# Designing a nanobody against a STAS domain-containing protein

The target is a STAS domain-containing protein from Rhodobacterales.

Target sequence: MPDIHFHALGPGRARSGEDPLIPFLIGARHAPVTISARDVPRLDAHRLQVLLVAQRQWAADGAEFRLTDLSPGFRDGLERLGLDGDHFDGEVQA

Starting nanobody, numbered sequentially along the chain: DVQLQASGGGSVQAGGSLRLSCVASQNIDNFDVMGWYRQVPGSQRERVALILLGATIYAGSVEGRFTISRDNAKNSIYLQMNNLKPEDSAVYYCRAIDDLSYWGQGTQVTVSS

Folding the sequences together gives this model.
């Protein structure tokens, strides 16, 4: 049975050059993933770019990509960065 | 202060093409997001296409027909609009985002059947 991989986004981007989201996605490639945005008070553009690219890649792979528990700060960040606050609420998952 | 200058609008028949340009007064590497919005009189501005760092996002109604691109050397972004439809008629606005949001003046696109 395929395992579901889970990652909780931290409150902010890592101070180093590599955010833990990246190695998580690399290690979970081709498997269903769930990513929680519960603890994000302010979404940065860099992590948003990674999430957008990952969503497209998982869709191309035919694997489920699920972003859950979108905090108000995460949704406000989407709007600040030019997207709708419900951008990830659609049926884009495999 | 950031200034954005949009150009390239005009009148075209349905099925035609146009290319919009937006020139920024500073290095476009300074922005997290740049993109294009459009507005029909009496409606809110709607998102058409964005570049967020290296990722592109399109409105569903234009995907496959429009292409956003950037040229860092010219501090510019572009919107190539192919297979234009009367529904694409609008004023098109360039937008740039860092910690603040900046808007260019619009350029009119008119598509006649």

All structures and binding outcomes here are computed predictions, not measurements.

## Variant 1

Q: Do four binder replacements, L to N at position 52, G to N at 54, A to S at 55 and R to Y at 95, compromise recognition of the target?

A: Yes, predicted recognition is compromised. In CDR2, binder L52 originally rests against target A45, L48 and Q49, and A55 against target L52. The variant cannot be placed reliably. Making these nonpolar contacts polar may hurt, but no single replacement can be blamed.

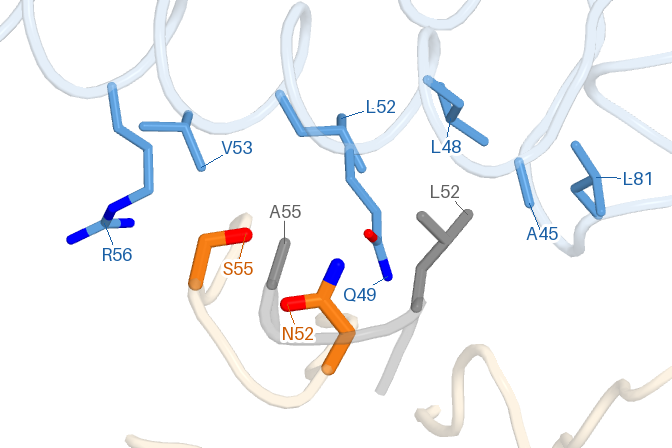
L to N at position 52 and A to S at 55 near target A45, L48, Q49 and L52, with old side chains gray, new ones orange and target residues blue. Throughout, dashed lines are the polar contacts of just the one model drawn; the description keeps to bonds found in a majority of the models.

## Variant 2

Q: What is your verdict on I to L at position 97: a help, a hindrance, or neither for binding?

A: A predicted hindrance. I97 in CDR3 leans on target L81, and with leucine the binding arrangement becomes uncertain. The two residues are isomers, so branching probably matters here.

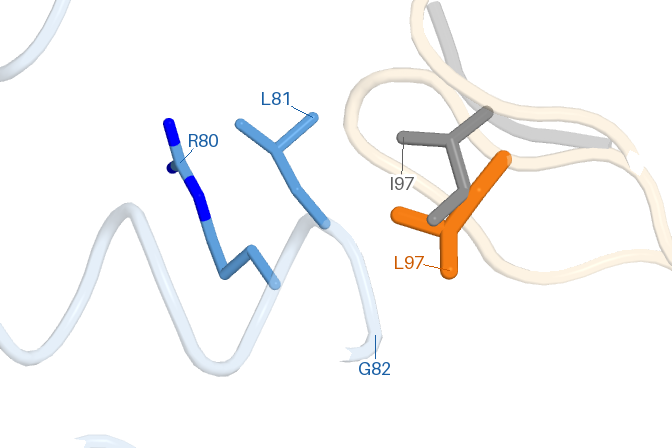
I to L at position 97, beside target R80, L81 and G82.

## Variant 3

Q: What does V to E at position 33 do to the binder's affinity?

A: Lowers it, by prediction. V33 in CDR1 also meets target L81, and the variant has no dependable modelled complex. A charged carboxylate is probably a poor neighbour for that leucine.

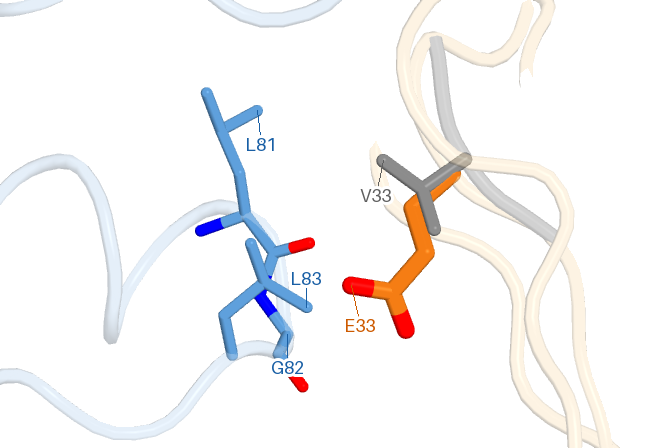
V to E at position 33, overlaid on the parent's pose near target L81, G82 and L83.

## Variant 4

Q: Might the variant with I to V at position 57 be expected to bind more poorly?

A: No; it is predicted to bind far better, and becomes the parent sequence. Either residue at this CDR2 position touches target L52 and L83, so the contacts alone do not explain the gain. Valine, one carbon smaller, may fit more comfortably.

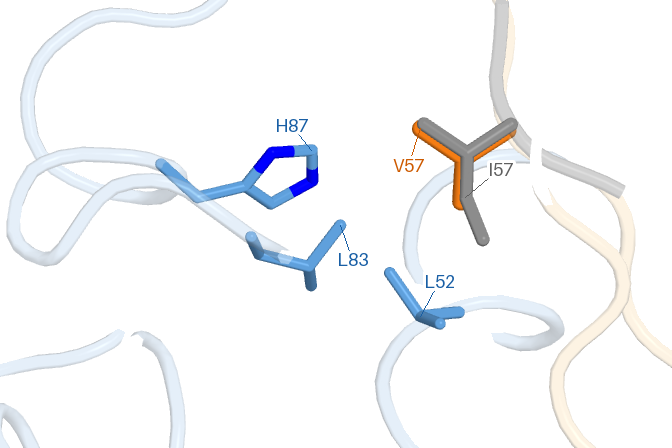
I to V at position 57, with target L52, L83 and H87.

## Variant 5

Q: Does L to F at position 52 compromise recognition?

A: Yes, predicted recognition is severely compromised. The binder's leucine sits against helical target residues A45, L48 and Q49, whereas phenylalanine yields no trustworthy placement. A rigid ring may be too bulky here.

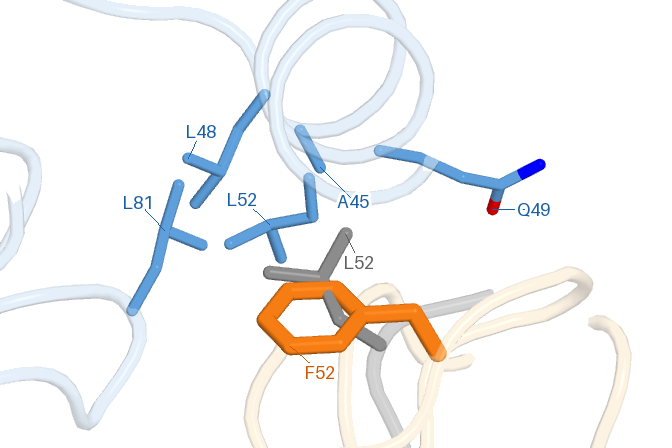
L to F at position 52, near target A45, L48 and Q49.

## Variant 6

Q: Taken together, are V to L at position 33, L to P at 52, V to W at 57 and D to K at 98 a help, a hindrance, or neither?

A: A large predicted hindrance. In the parent sequence, V33, L52 and V57 supply nonpolar contacts, while D98 grazes target R80. The variant's position on the target is unresolved. Proline could distort CDR2, tryptophan could crowd target L52 and L83, and lysine could repel R80, but these effects cannot be separated.

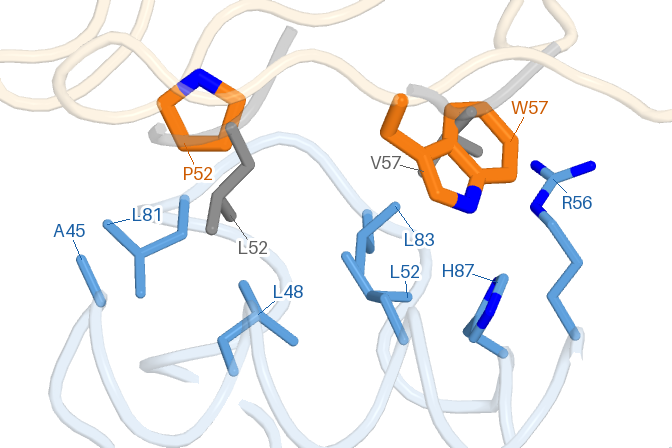
L to P at position 52 and V to W at 57, with target A45, L48, L52 and L83.

## Variant 7

Q: What does L to I at position 52 do to affinity?

A: Raises it in the prediction, making this the parent sequence. The side chain keeps target L48 and trades A45 and Q49 for target L52 and L83, while binder A55 picks up Q49. Isoleucine's branching appears to suit this cluster of leucines.

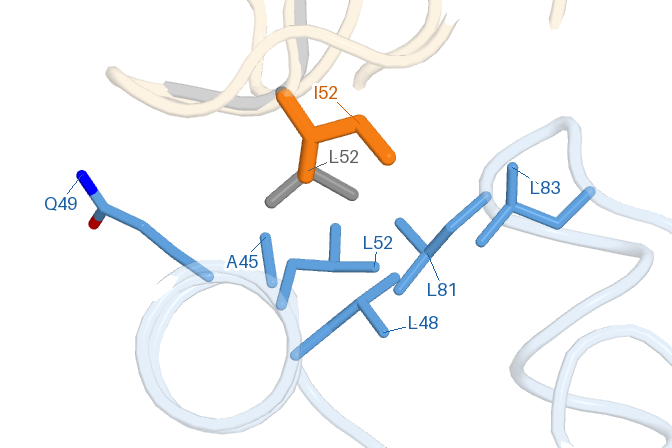
L to I at position 52, among target A45, L48, Q49, L52 and L83.

## Variant 8

Q: Might the variant with G to R at position 54 be expected to bind more poorly?

A: No; predicted binding is similar, and the parent sequence stays. Glycine only brushes target Q49, while the arginine variant makes a backbone hydrogen bond to it, with no evident net benefit.

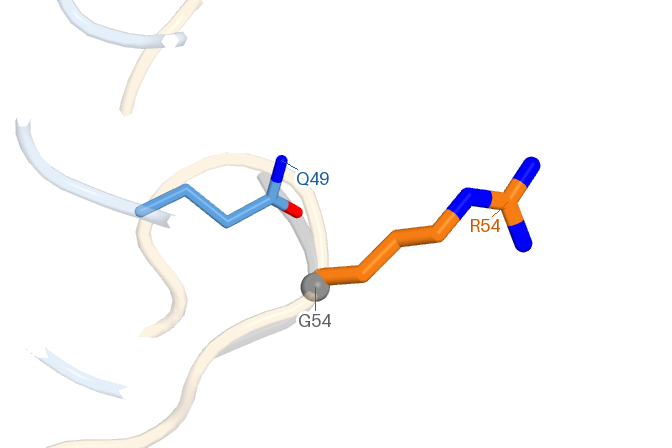
G to R at position 54, beside target Q49.

## Variant 9

Q: Does R to I at position 95 compromise recognition?

A: Yes, predicted recognition suffers greatly. R95 in CDR3 has only a glancing contact with target G82, yet isoleucine leaves no reliable complex. So slight a contact does not explain the loss; arginine may support the binder's own structure.

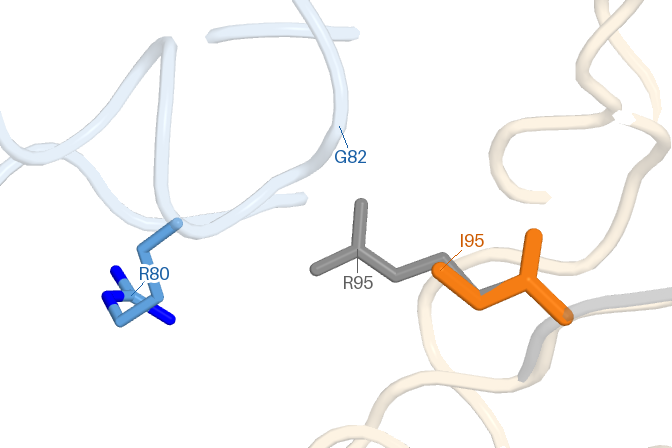
R to I at position 95, overlaid on the parent's pose near target R80 and G82.

## Variant 10

Q: What is your verdict on L to Y at position 50: a help, a hindrance, or neither?

A: A major hindrance to predicted binding. L50 in CDR2 lies against target loop residues G82 and L83. With tyrosine the binder cannot be positioned with confidence, perhaps because the ring needs more room than the loop allows.

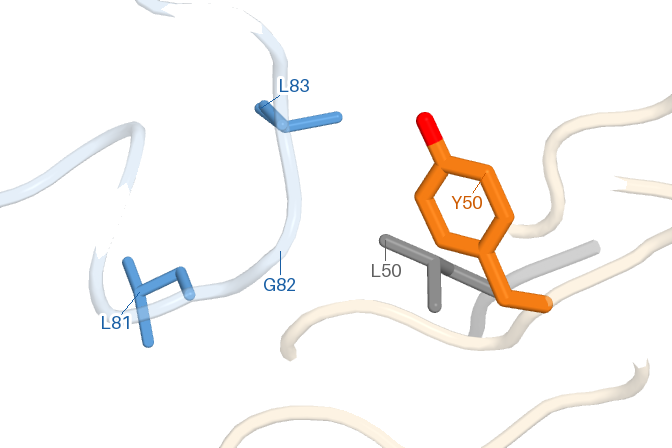
L to Y at position 50, with target L81, G82 and L83.

## Variant 11

Q: What does G to V at position 54 do to affinity?

A: Lowers predicted affinity sharply. Glycine's faint contact with target Q49 becomes a backbone hydrogen bond, just as with arginine. The contacts therefore do not account for the drop.

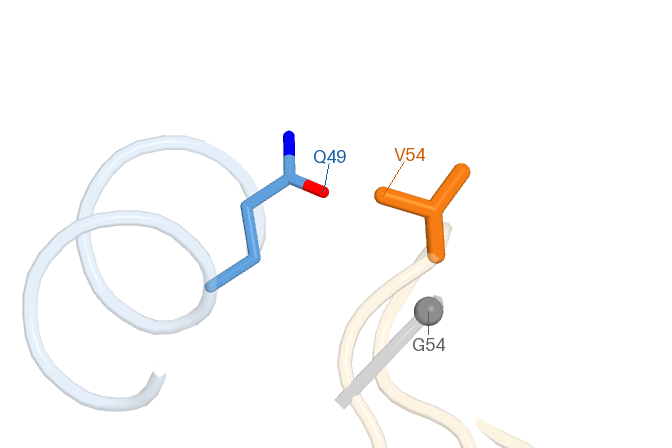
G to V at position 54, beside target Q49.

## Variant 12

Q: Might the variant with L to A at position 53 be expected to bind more poorly?

A: Yes, poorer binding is expected. L53 in CDR2 covers target A45, H46 and Q49. Alanine no longer reaches H46, and binder L50 also loses target L83. The longer side chain probably helps seat the loop against the helix.

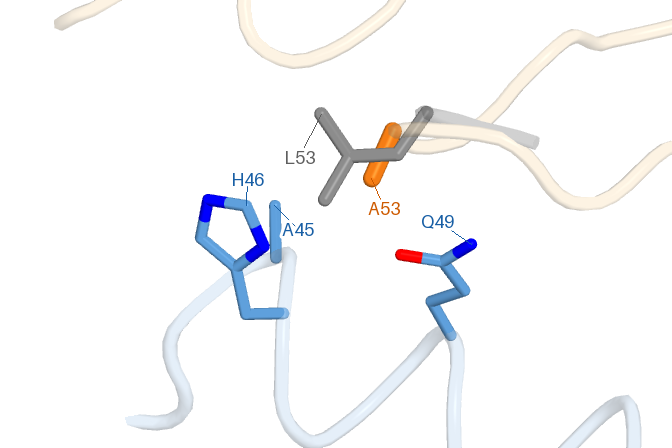
L to A at position 53, with target A45, H46 and Q49.

## Variant 13

Q: Does G to L at position 54 compromise recognition?

A: Yes, predicted recognition is much weaker. The backbone hydrogen bond to target Q49 again replaces a marginal contact. Since arginine is tolerated, size alone is an unlikely cause; this position may disfavor branched, nonpolar side chains.

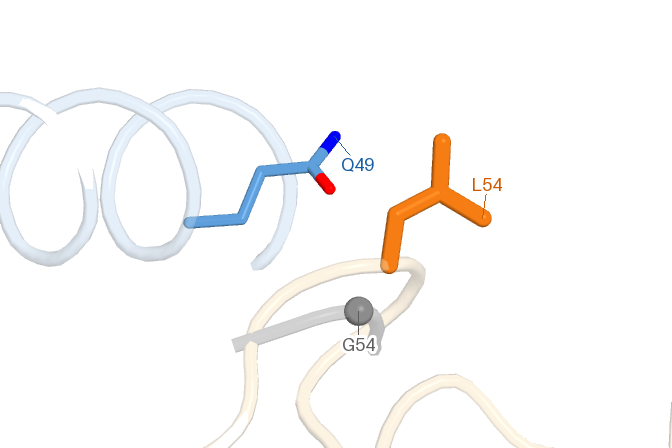
G to L at position 54, beside target Q49.

## Variant 14

Q: Are D to G at position 32, V to I at 33, L to Y at 53 and A to L at 55 together a help, a hindrance, or neither?

A: A large predicted hindrance. In the parent sequence, these positions meet target A45, H46, Q49, L52 and L81, but the variant has no convincing placement. Added bulk or a looser CDR1 could be responsible, and no replacement is isolated.

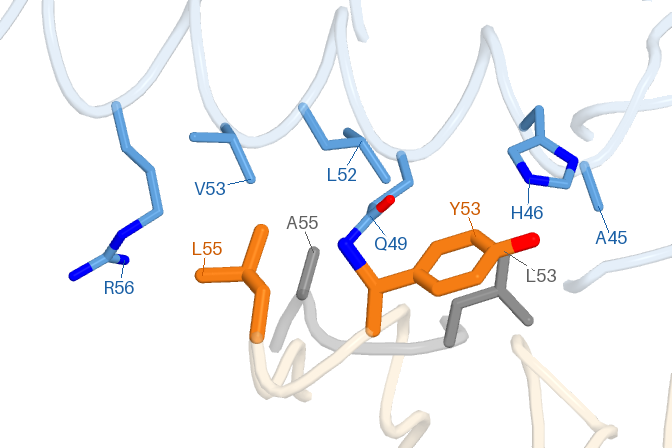
L to Y at position 53 and A to L at 55, near target A45, H46, Q49 and L52.

## Variant 15

Q: What do L to V at position 50, G to R at 54, A to V at 55 and T to R at 56 do to affinity?

A: Together they raise predicted affinity, and all four enter the parent sequence. V50 draws back to a light touch on target G82 and L83, and V55 keeps target Q49 and L52. R54 makes its backbone hydrogen bond to Q49, and binder R56 retains threonine's backbone hydrogen bond to target R56. Binder I52 loses target L52.

The arginine at 54 makes little difference alone, so the gain probably involves the other replacements, though none can be credited individually.

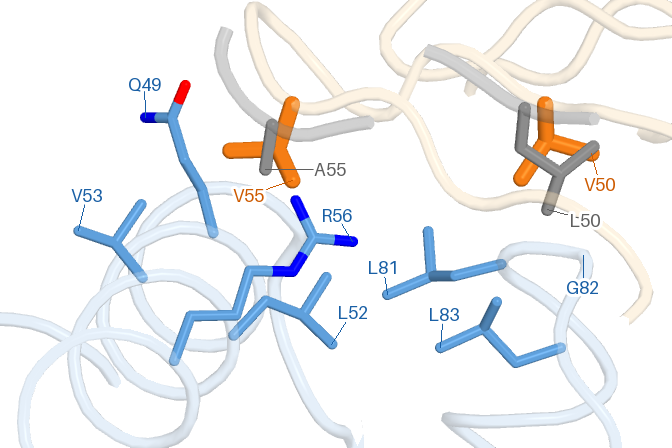
A to V at position 55 and L to V at 50, with target Q49, L52, G82 and L83.

## Variant 16

Q: Might the variant with V to F at position 57 be expected to bind more poorly?

A: Yes, far poorer binding is expected, so the parent sequence stays. V57 rests on target L83, while phenylalanine leaves L83 for target L52, R56 and H87. As with isoleucine, extra bulk seems unwelcome here, even when it brings new contacts.

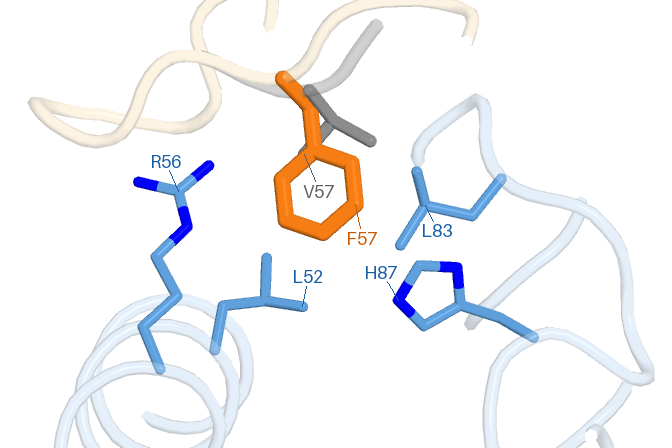
V to F at position 57, among target L52, R56, L83 and H87.

## The resulting design

Variant 15 is the best overall, with a confidently modelled interface and far better predicted binding than the start. It carries the replacements from variants 4, 7 and 15, all in CDR2.

Final sequence: DVQLQASGGGSVQAGGSLRLSCVASQNIDNFDVMGWYRQVPGSQRERVAVIILRVRVYAGSVEGRFTISRDNAKNSIYLQMNNLKPEDSAVYYCRAIDDLSYWGQGTQVTVSS

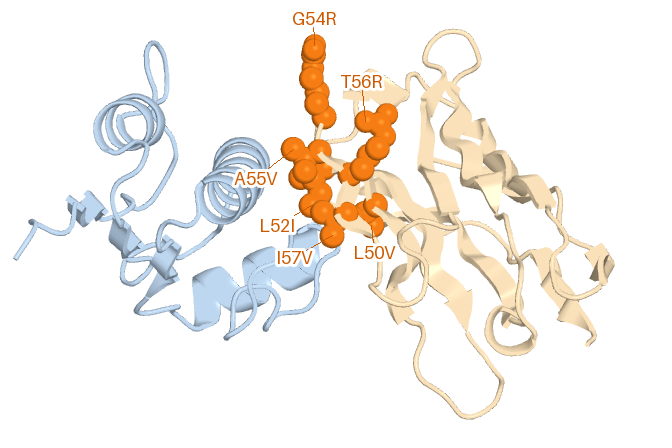
The final complex, with the target pale blue, the binder pale orange and side chains that differ from the start as orange spheres.

## What this target wants from a binder

The predictions favor compact aliphatic side chains against the target's leucines: binder I52 on L48 and L83, V57 on L83, and V33 and I97 on L81. Along the target helix, they favor leucine over alanine at binder position 53, which reaches H46. Valine is accommodated at 50 and 55, and glycine or arginine at 54.

Polar contacts persist from start to finish. Binder Y37 hydrogen-bonds to the backbone of target G82, while binder R47 and D99 form salt bridges with target D84 and R42, respectively. These binder positions are never varied, so their importance is untested.

The predictions disfavor aromatic rings at binder positions 50, 52 and 57, glutamate at 33, valine or leucine at 54, isoleucine in place of R95, and leucine in place of I97. Overall, they favor a close match of shape over added bulk.